User: The target is an HPt (histidine-containing phosphotransfer) domain-containing protein from Hyphomicrobiales.

Target sequence: MVAQSACNICVNNERVMSERFDEVPPAKDAVDIDEAYLDQQTGGDRELAREIIGLYRDQVRQQYAVITGRGELRARSDAAHTLKGSSRAIGAWKVAAIVEDIEGALADPATPELEMLFQRFDAALNAADTAMRAILAARPL

Starting minibinder: QVLDLRGLSVEEKRRILRDELGWSDPDAERFESLFDRVLERNEGKNHTRLVEALVSIVASLASQKRRARRRRRNPPPPDPPQPPPDPPPPPPAQ

Predicted complex (target, then binder):
Amino acid sequence: MVAQSACNICVNNERVMSERFDEVPPAKDAVDIDEAYLDQQTGGDRELAREIIGLYRDQVRQQYAVITGRGELRARSDAAHTLKGSSRAIGAWKVAAIVEDIEGALADPATPELEMLFQRFDAALNAADTAMRAILAARPL
Amino acid sequence: QVLDLRGLSVEEKRRILRDELGWSDPDAERFESLFDRVLERNEGKNHTRLVEALVSIVASLASQKRRARRRRRNPPPPDPPQPPPDPPPPPPAQ
Repeated sequence: MVAQSACNICVNNERVMSERFDEVPPAKDAVDIDEAYLDQQTGGDRELAREIIGLYRDQVRQQYAVITGRGELRARSDAAHTLKGSSRAIGAWKVAAIVEDIEGALADPATPELEMLFQRFDAALNAADTAMRAILAARPL
Repeated sequence: QVLDLRGLSVEEKRRILRDELGWSDPDAERFESLFDRVLERNEGKNHTRLVEALVSIVASLASQKRRARRRRRNPPPPDPPQPPPDPPPPPPAQ
């Protein structure tokens, strides 16, 4: 009769274990800007890294308008391809991944997935820009 | 029109970008200085990705400046107005 109370404890433990720890989230060091990678690429020259970050932000603004605009598909795809390479070069891995998905999706721009990809693009760019602004502010001349 | 710089040497890319920006454009001197610093900082390391990214960034900015100069000389036509109705025939005046 009382043995039925022990089942609640077992159920709770299994549910908590299943819900909390079955999936380790992707590494939290998947940051919006990989500063260690950028530092390696600029040979430790933080002033150079800051200048490159400033130029990258200008390119993002320009390419975003083309990628999300209504111009020719070739120009939009080329803009996505260009931003993908630049993002990889400065350690903006999340932005690079999403523009790669957008580049592929532009093969069929009527696809309903493209709108979702643009929403993810906006989120990734905002997070990357917050990180880039922190980099720029931390290194006054 | 987007500049296509693939397959060119770093020096050829720098020269083309300087020509697109203009010889006296302060951005051209700034970009050349950045190229020099990137190449210097990456001596003995794999720097191909950063050099290509810098070229790509500068090319997109140069292309933007070219489009802005063309718009001042050949401004895009204004958005077409909604289709107008047929013009009314002019009434005879006197």

Model: All structures and binding effects here are computed, not measured.

User: What does R37Q do in the binder's second helix?

Model: Predicted binding is weaker. Arg37 forms salt bridges with the target's Asp45 and Glu51 and rests against its Leu48. The glutamine variant has no reliable pose, probably because this acidic patch needs a positive partner.

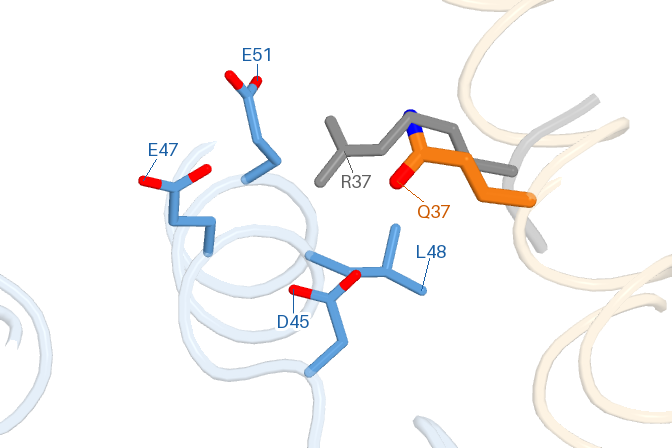
R37Q near the target's Asp45, Leu48 and Glu51, with the old side chain gray, the new one orange and target residues blue. In every panel, a dashed line is a polar contact in that particular model; the description keeps to bonds found in a majority of the models.

User: And N46I, in the loop after that helix?

Model: It is strongly disfavored by the calculation. Asn46 only grazes the target's Gln41, so its contacts don't explain why the variant fails to dock convincingly.

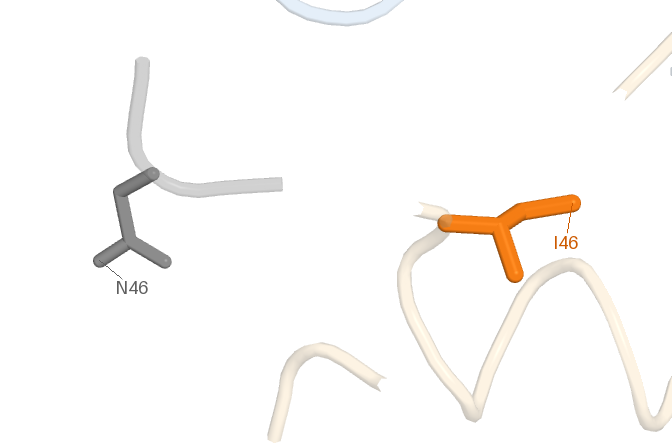
N46I overlaid on the template's pose, with no target residue close enough to draw.

User: What about R41M, in the second helix?

Model: It is predicted to diminish binding. Arg41 lies against the target's Thr42 and forms a salt bridge with its Asp45. Methionine keeps a long side chain without the charge, perhaps a poor match for this polar spot, and the pose becomes uncertain.

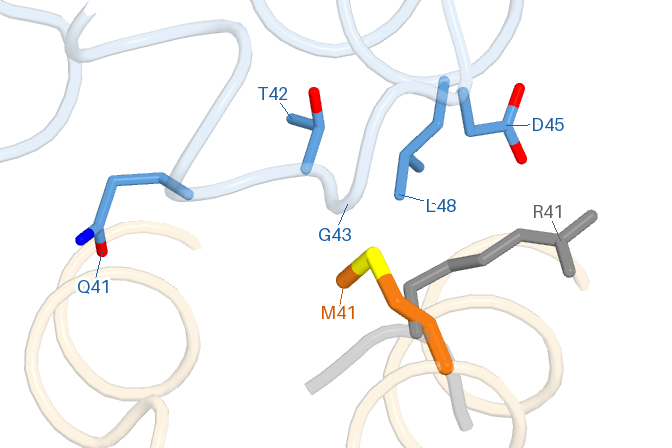
R41M beside the target's Thr42, Gly43 and Asp45.

User: Suppose R30L, R37V and S60Q are combined?

Model: Predicted binding is much weaker, with no dependable pose. In the template, Arg30 in the second helix brushes the target's Glu51 and Leu55, and Ser60 in the third makes a backbone hydrogen bond to its Gln62. Losing Arg37's salt bridges plausibly contributes, but the three effects can't be separated.

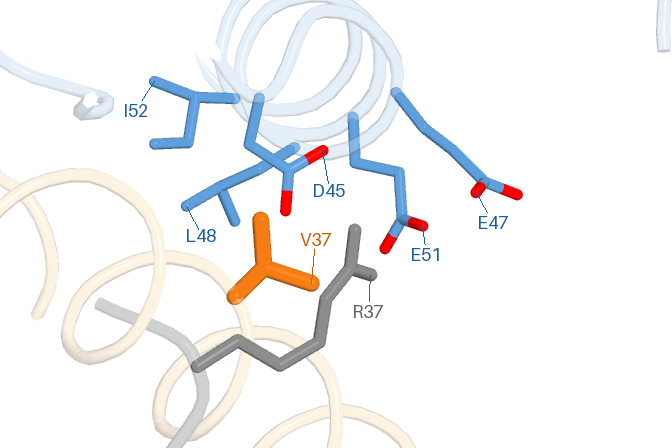
R37V overlaid on the template's pose, near the target's Asp45, Leu48 and Glu51.

User: How does L34F fare in the second helix?

Model: It is predicted to be very harmful. Leu34 nestles against the target's Glu51 and Leu55. The phenylalanine variant finds no convincing placement, suggesting that a rigid ring fits poorly between these helices.

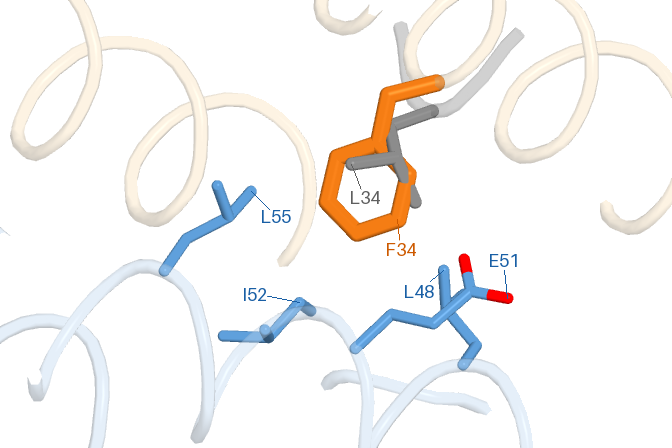
L34F facing the target's Leu48, Glu51 and Leu55.

User: And R67Q, in the third helix?

Model: It is predicted to be harmless, though no improvement, so the template stays. Arg67 only skims the target's Gln62, and glutamine makes no lasting contact, consistent with a position at the interface's edge.

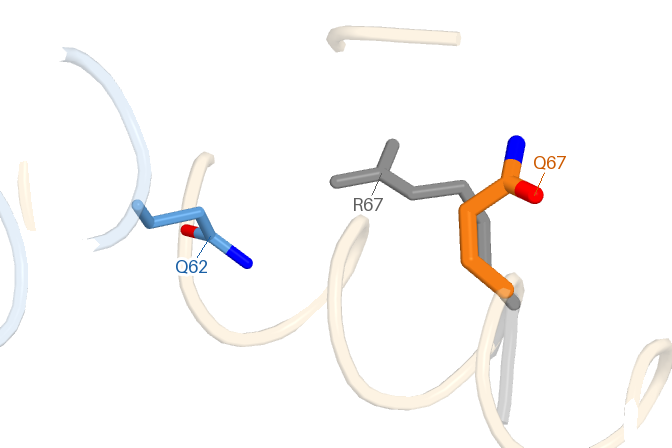
R67Q near the target's Gln62.

User: What happens with I57A, in the same helix?

Model: The calculation disfavors it. Ile57 sits against the target's Leu55, Tyr56 and Gln59. Alanine probably leaves this largely hydrophobic patch underfilled, and the binder is no longer placed with confidence.

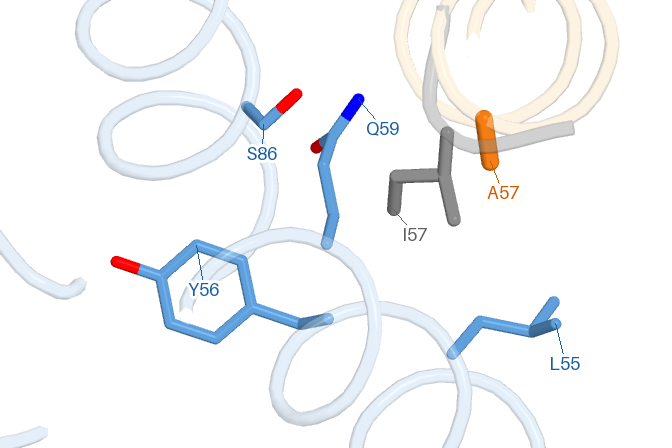
I57A opposite the target's Leu55, Tyr56 and Gln59.

User: What does R41A do?

Model: It is predicted to boost binding, and becomes the template. Ala41 keeps the contact with the target's Thr42 but gives up the salt bridge to its Asp45, so that bridge is dispensable. Since methionine fares worse, the gain may come from alanine's small size beside the target's loop.

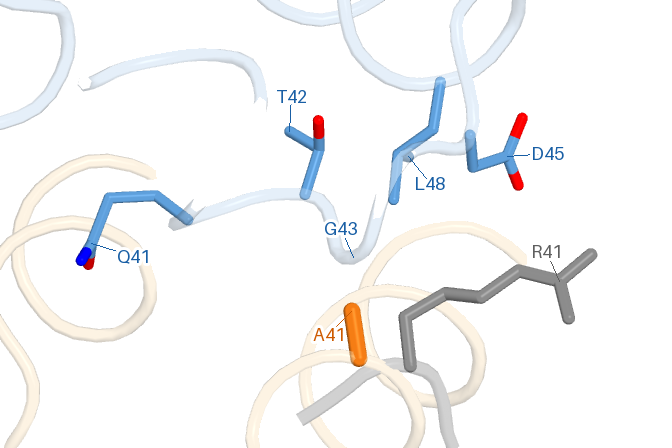
R41A beside the target's Thr42, Gly43 and Asp45.

User: What about A41V with R49K and L50Q, both in the third helix?

Model: Together they are predicted to diminish binding sharply, leaving no trustworthy pose. In the template, Ala41 touches the target's Thr42, Arg49 hydrogen-bonds to its Tyr37 and leans on its Arg88 and Ala89, and Leu50 meets its Gln41 and Ile52. Valine adds bulk, lysine shortens the reach and glutamine makes a hydrophobic contact polar; any could be responsible.

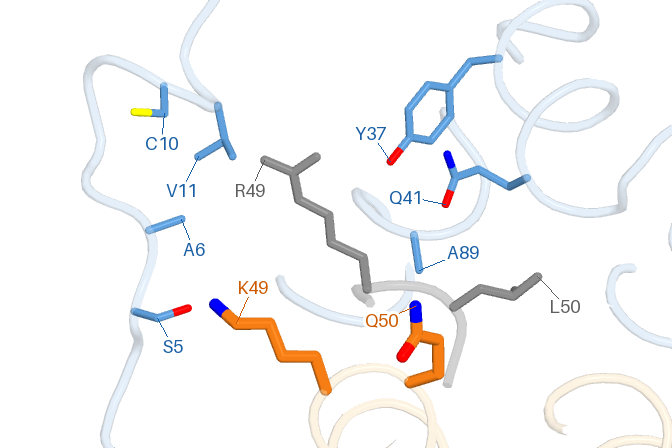
L50Q and R49K overlaid on the template's pose, near the target's Tyr37, Gln41 and Ala89.

User: And V38L, in the second helix?

Model: Predicted binding is weaker. Both side chains touch the target's Leu48, but the pose shifts with leucine. Its extra length may nudge the binder out of a better fit.

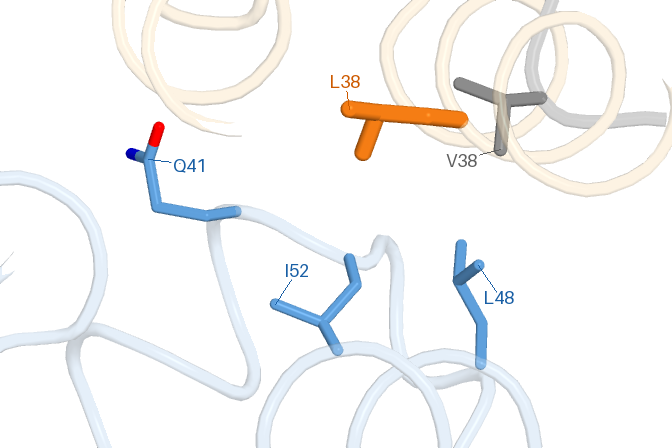
V38L near the target's Leu48 and Ile52, with the template overlaid on the new pose.

User: How do R30L, A53Q and Q64Y do together?

Model: The calculation strongly disfavors them and settles on no clear pose. In the template, Arg30 grazes the target's Leu55, while in the third helix Ala53 sits against its Ser86 and Gln64 brushes its Gln62. Crowding at position 53 is plausible, but no substitution is isolated.

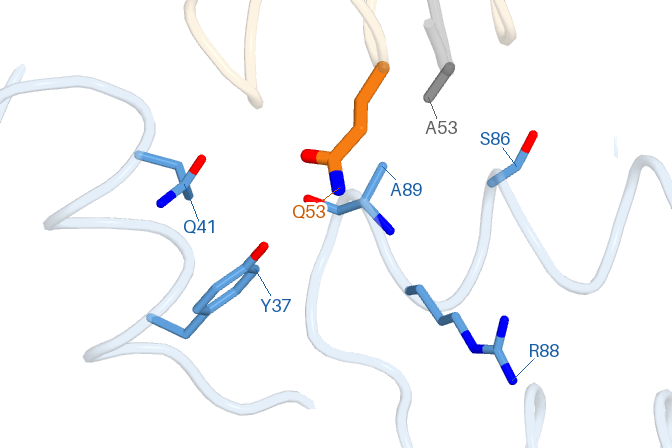
A53Q near the target's Ser86, Arg88 and Ala89.

User: What about L34S?

Model: Predicted binding is far weaker. Leu34 rests on the target's Glu51 in this template, and with serine the docking is uncertain. A small polar group probably cannot replace leucine's nonpolar surface.

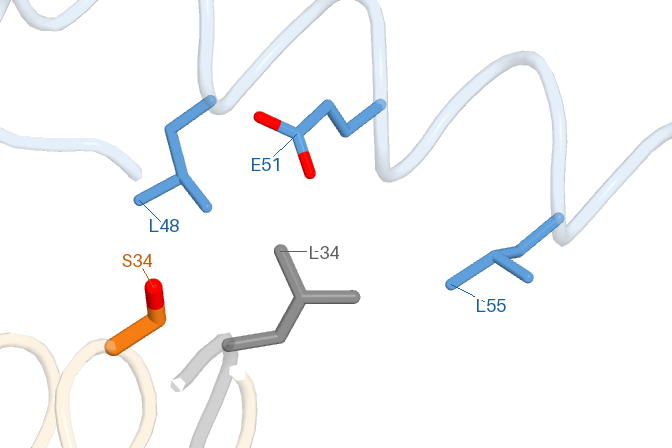
L34S overlaid on the template's pose, facing the target's Leu48, Glu51 and Leu55.

User: And L34E?

Model: It too is predicted to be very harmful, with no reliable pose. Glutamate would put a negative charge where leucine meets the target's Glu51. Taken with phenylalanine and serine, this suggests the site needs both leucine's shape and its hydrophobicity.

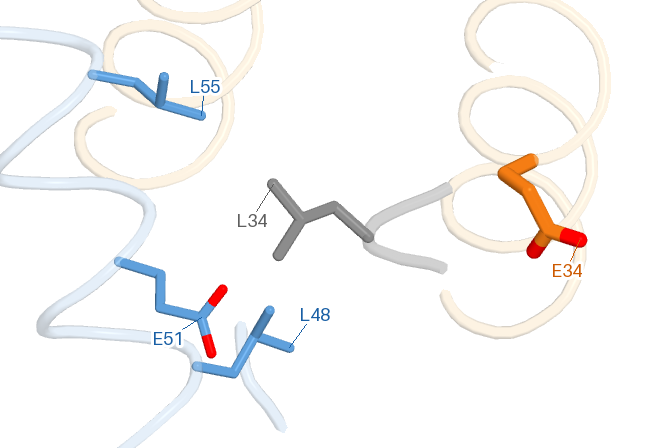
L34E overlaid on the template's pose, facing the target's Leu48, Glu51 and Leu55.

User: What does A41S do?

Model: It is predicted to diminish binding. Serine keeps alanine's contact with the target's Thr42 and adds a backbone-to-backbone hydrogen bond with its Gly43. However, the pose shifts: the binder's Ile57 gains contact with the target's Ser86, while its Ser56 loses a hydrogen bond to the target's Gln59. Small size alone is apparently not enough here.

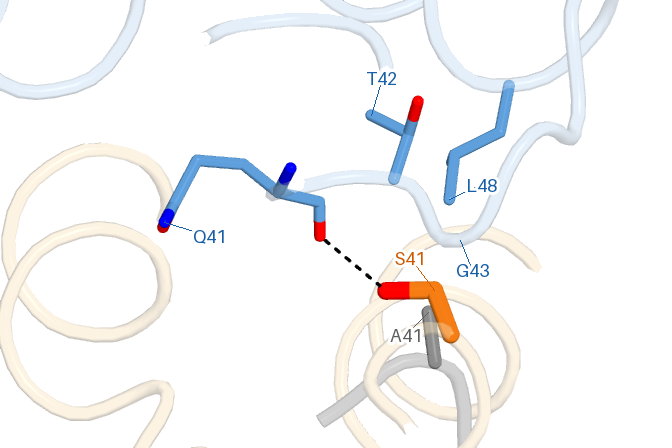
A41S beside the target's Thr42 and Gly43.

User: How about I57M?

Model: Predicted binding is stronger, making this the template. Ile57 contacts the target's Leu55 and Gln59 in the preceding template, and methionine also reaches its Tyr56. A longer, flexible side chain may fill the patch better. The pose shifts too, giving the binder's Arg30 a salt bridge with the target's Glu51 while its Phe31 leaves the target's Leu55.

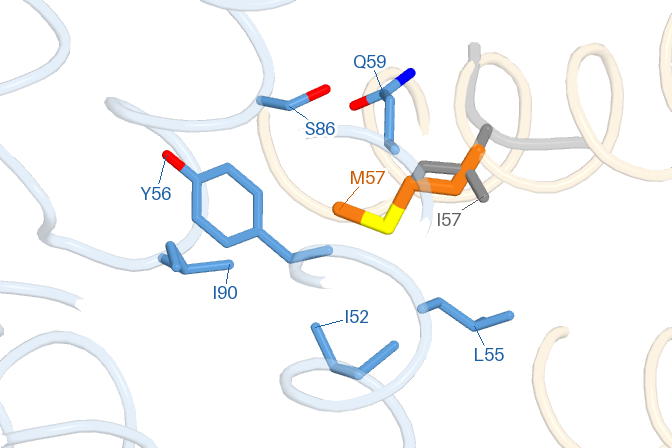
I57M opposite the target's Leu55, Tyr56 and Gln59.

User: What about N42Q, N46E and P88R together?

Model: The combination is predicted to be helpful and is carried forward. Gln42, in the second helix, keeps asparagine's hydrogen bond to the backbone of the target's Gln41. Neither residue at loop position 46 makes a steady contact. In the binder's tail, Arg88 packs against the target's Asp122 and forms a salt bridge, where proline had no lasting partner.

As the pose shifts, the binder's Phe31 returns to the target's Leu55 and its Ser56 hydrogen-bonds to the target's Ser86. The new salt bridge may help, but no single substitution can be credited.

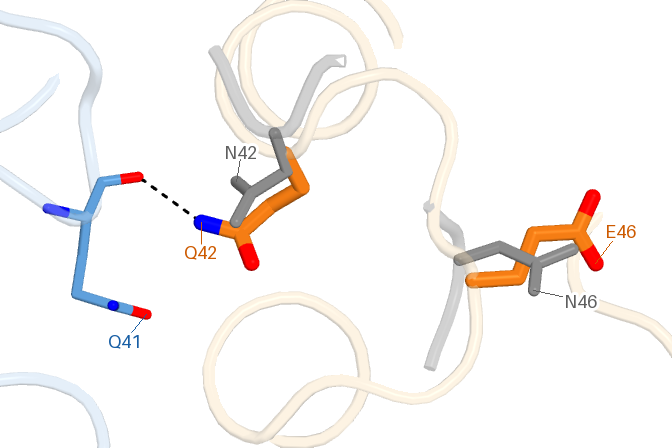
N42Q and N46E near the target's Gln41.

User: And G22A, P89A and Q94D?

Model: This variant is disfavored by the calculation, so the template stays. All three positions lie in loops and lack steady target contacts before and after, leaving the loss unexplained.

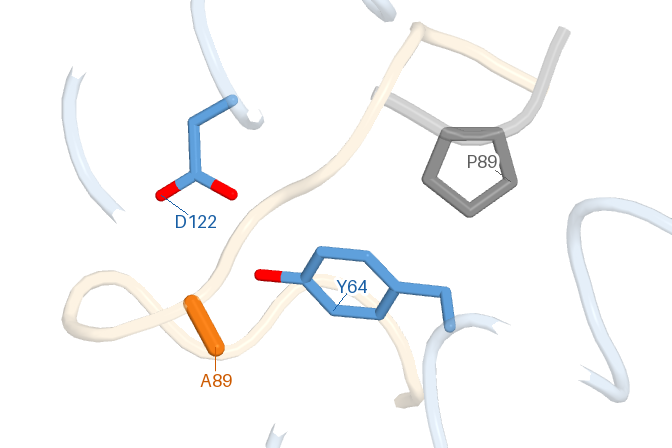
P89A near the target's Tyr64 and Asp122, with the template overlaid on the new pose.

User: Which design is best overall?

Model: The one carrying R41A, N42Q, N46E, I57M and P88R. Its predicted binding is far stronger than the starting design's, and its interface is modelled with confidence.

Final sequence: QVLDLRGLSVEEKRRILRDELGWSDPDAERFESLFDRVLEAQEGKEHTRLVEALVSMVASLASQKRRARRRRRNPPPPDPPQPPPDPRPPPPAQ

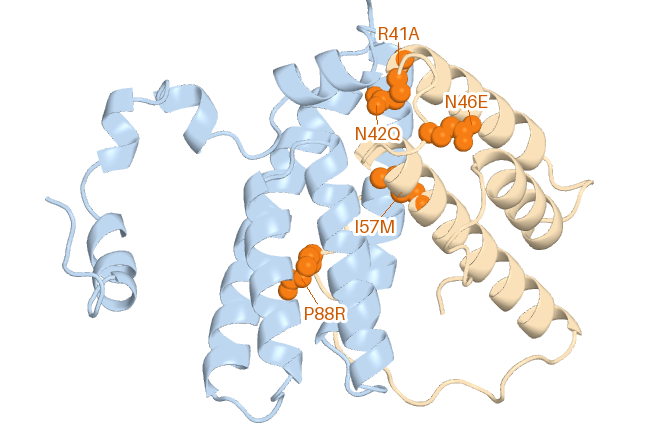
The final complex, with the target pale blue, the binder pale orange and side chains that differ from the start as orange spheres.

User: What does this target want from a binder?

Model: The predictions favor two helices covering the target's Leu48, Ile52, Leu55 and Tyr56, with positive charge facing its Asp45 and Glu51. On the binder's second helix, that means arginine at 37, leucine at 34, compact valine at 38 and alanine at 41. On the third, they favor a long, flexible hydrophobic residue at 57.

The best model also uses the binder's Arg30, Phe31, Gln42, Arg49, Leu50, Ala53, Ser56 and Ser60, plus its tail Arg88 against the target's Asp122, though none is tested alone.

The predictions argue against neutralizing position 37, putting aromatic, small polar or acidic residues at 34, enlarging 38, using methionine or serine in place of Ala41, or shrinking 57. They also disfavor isoleucine at 46, a reminder that loop residues with little target contact can still matter.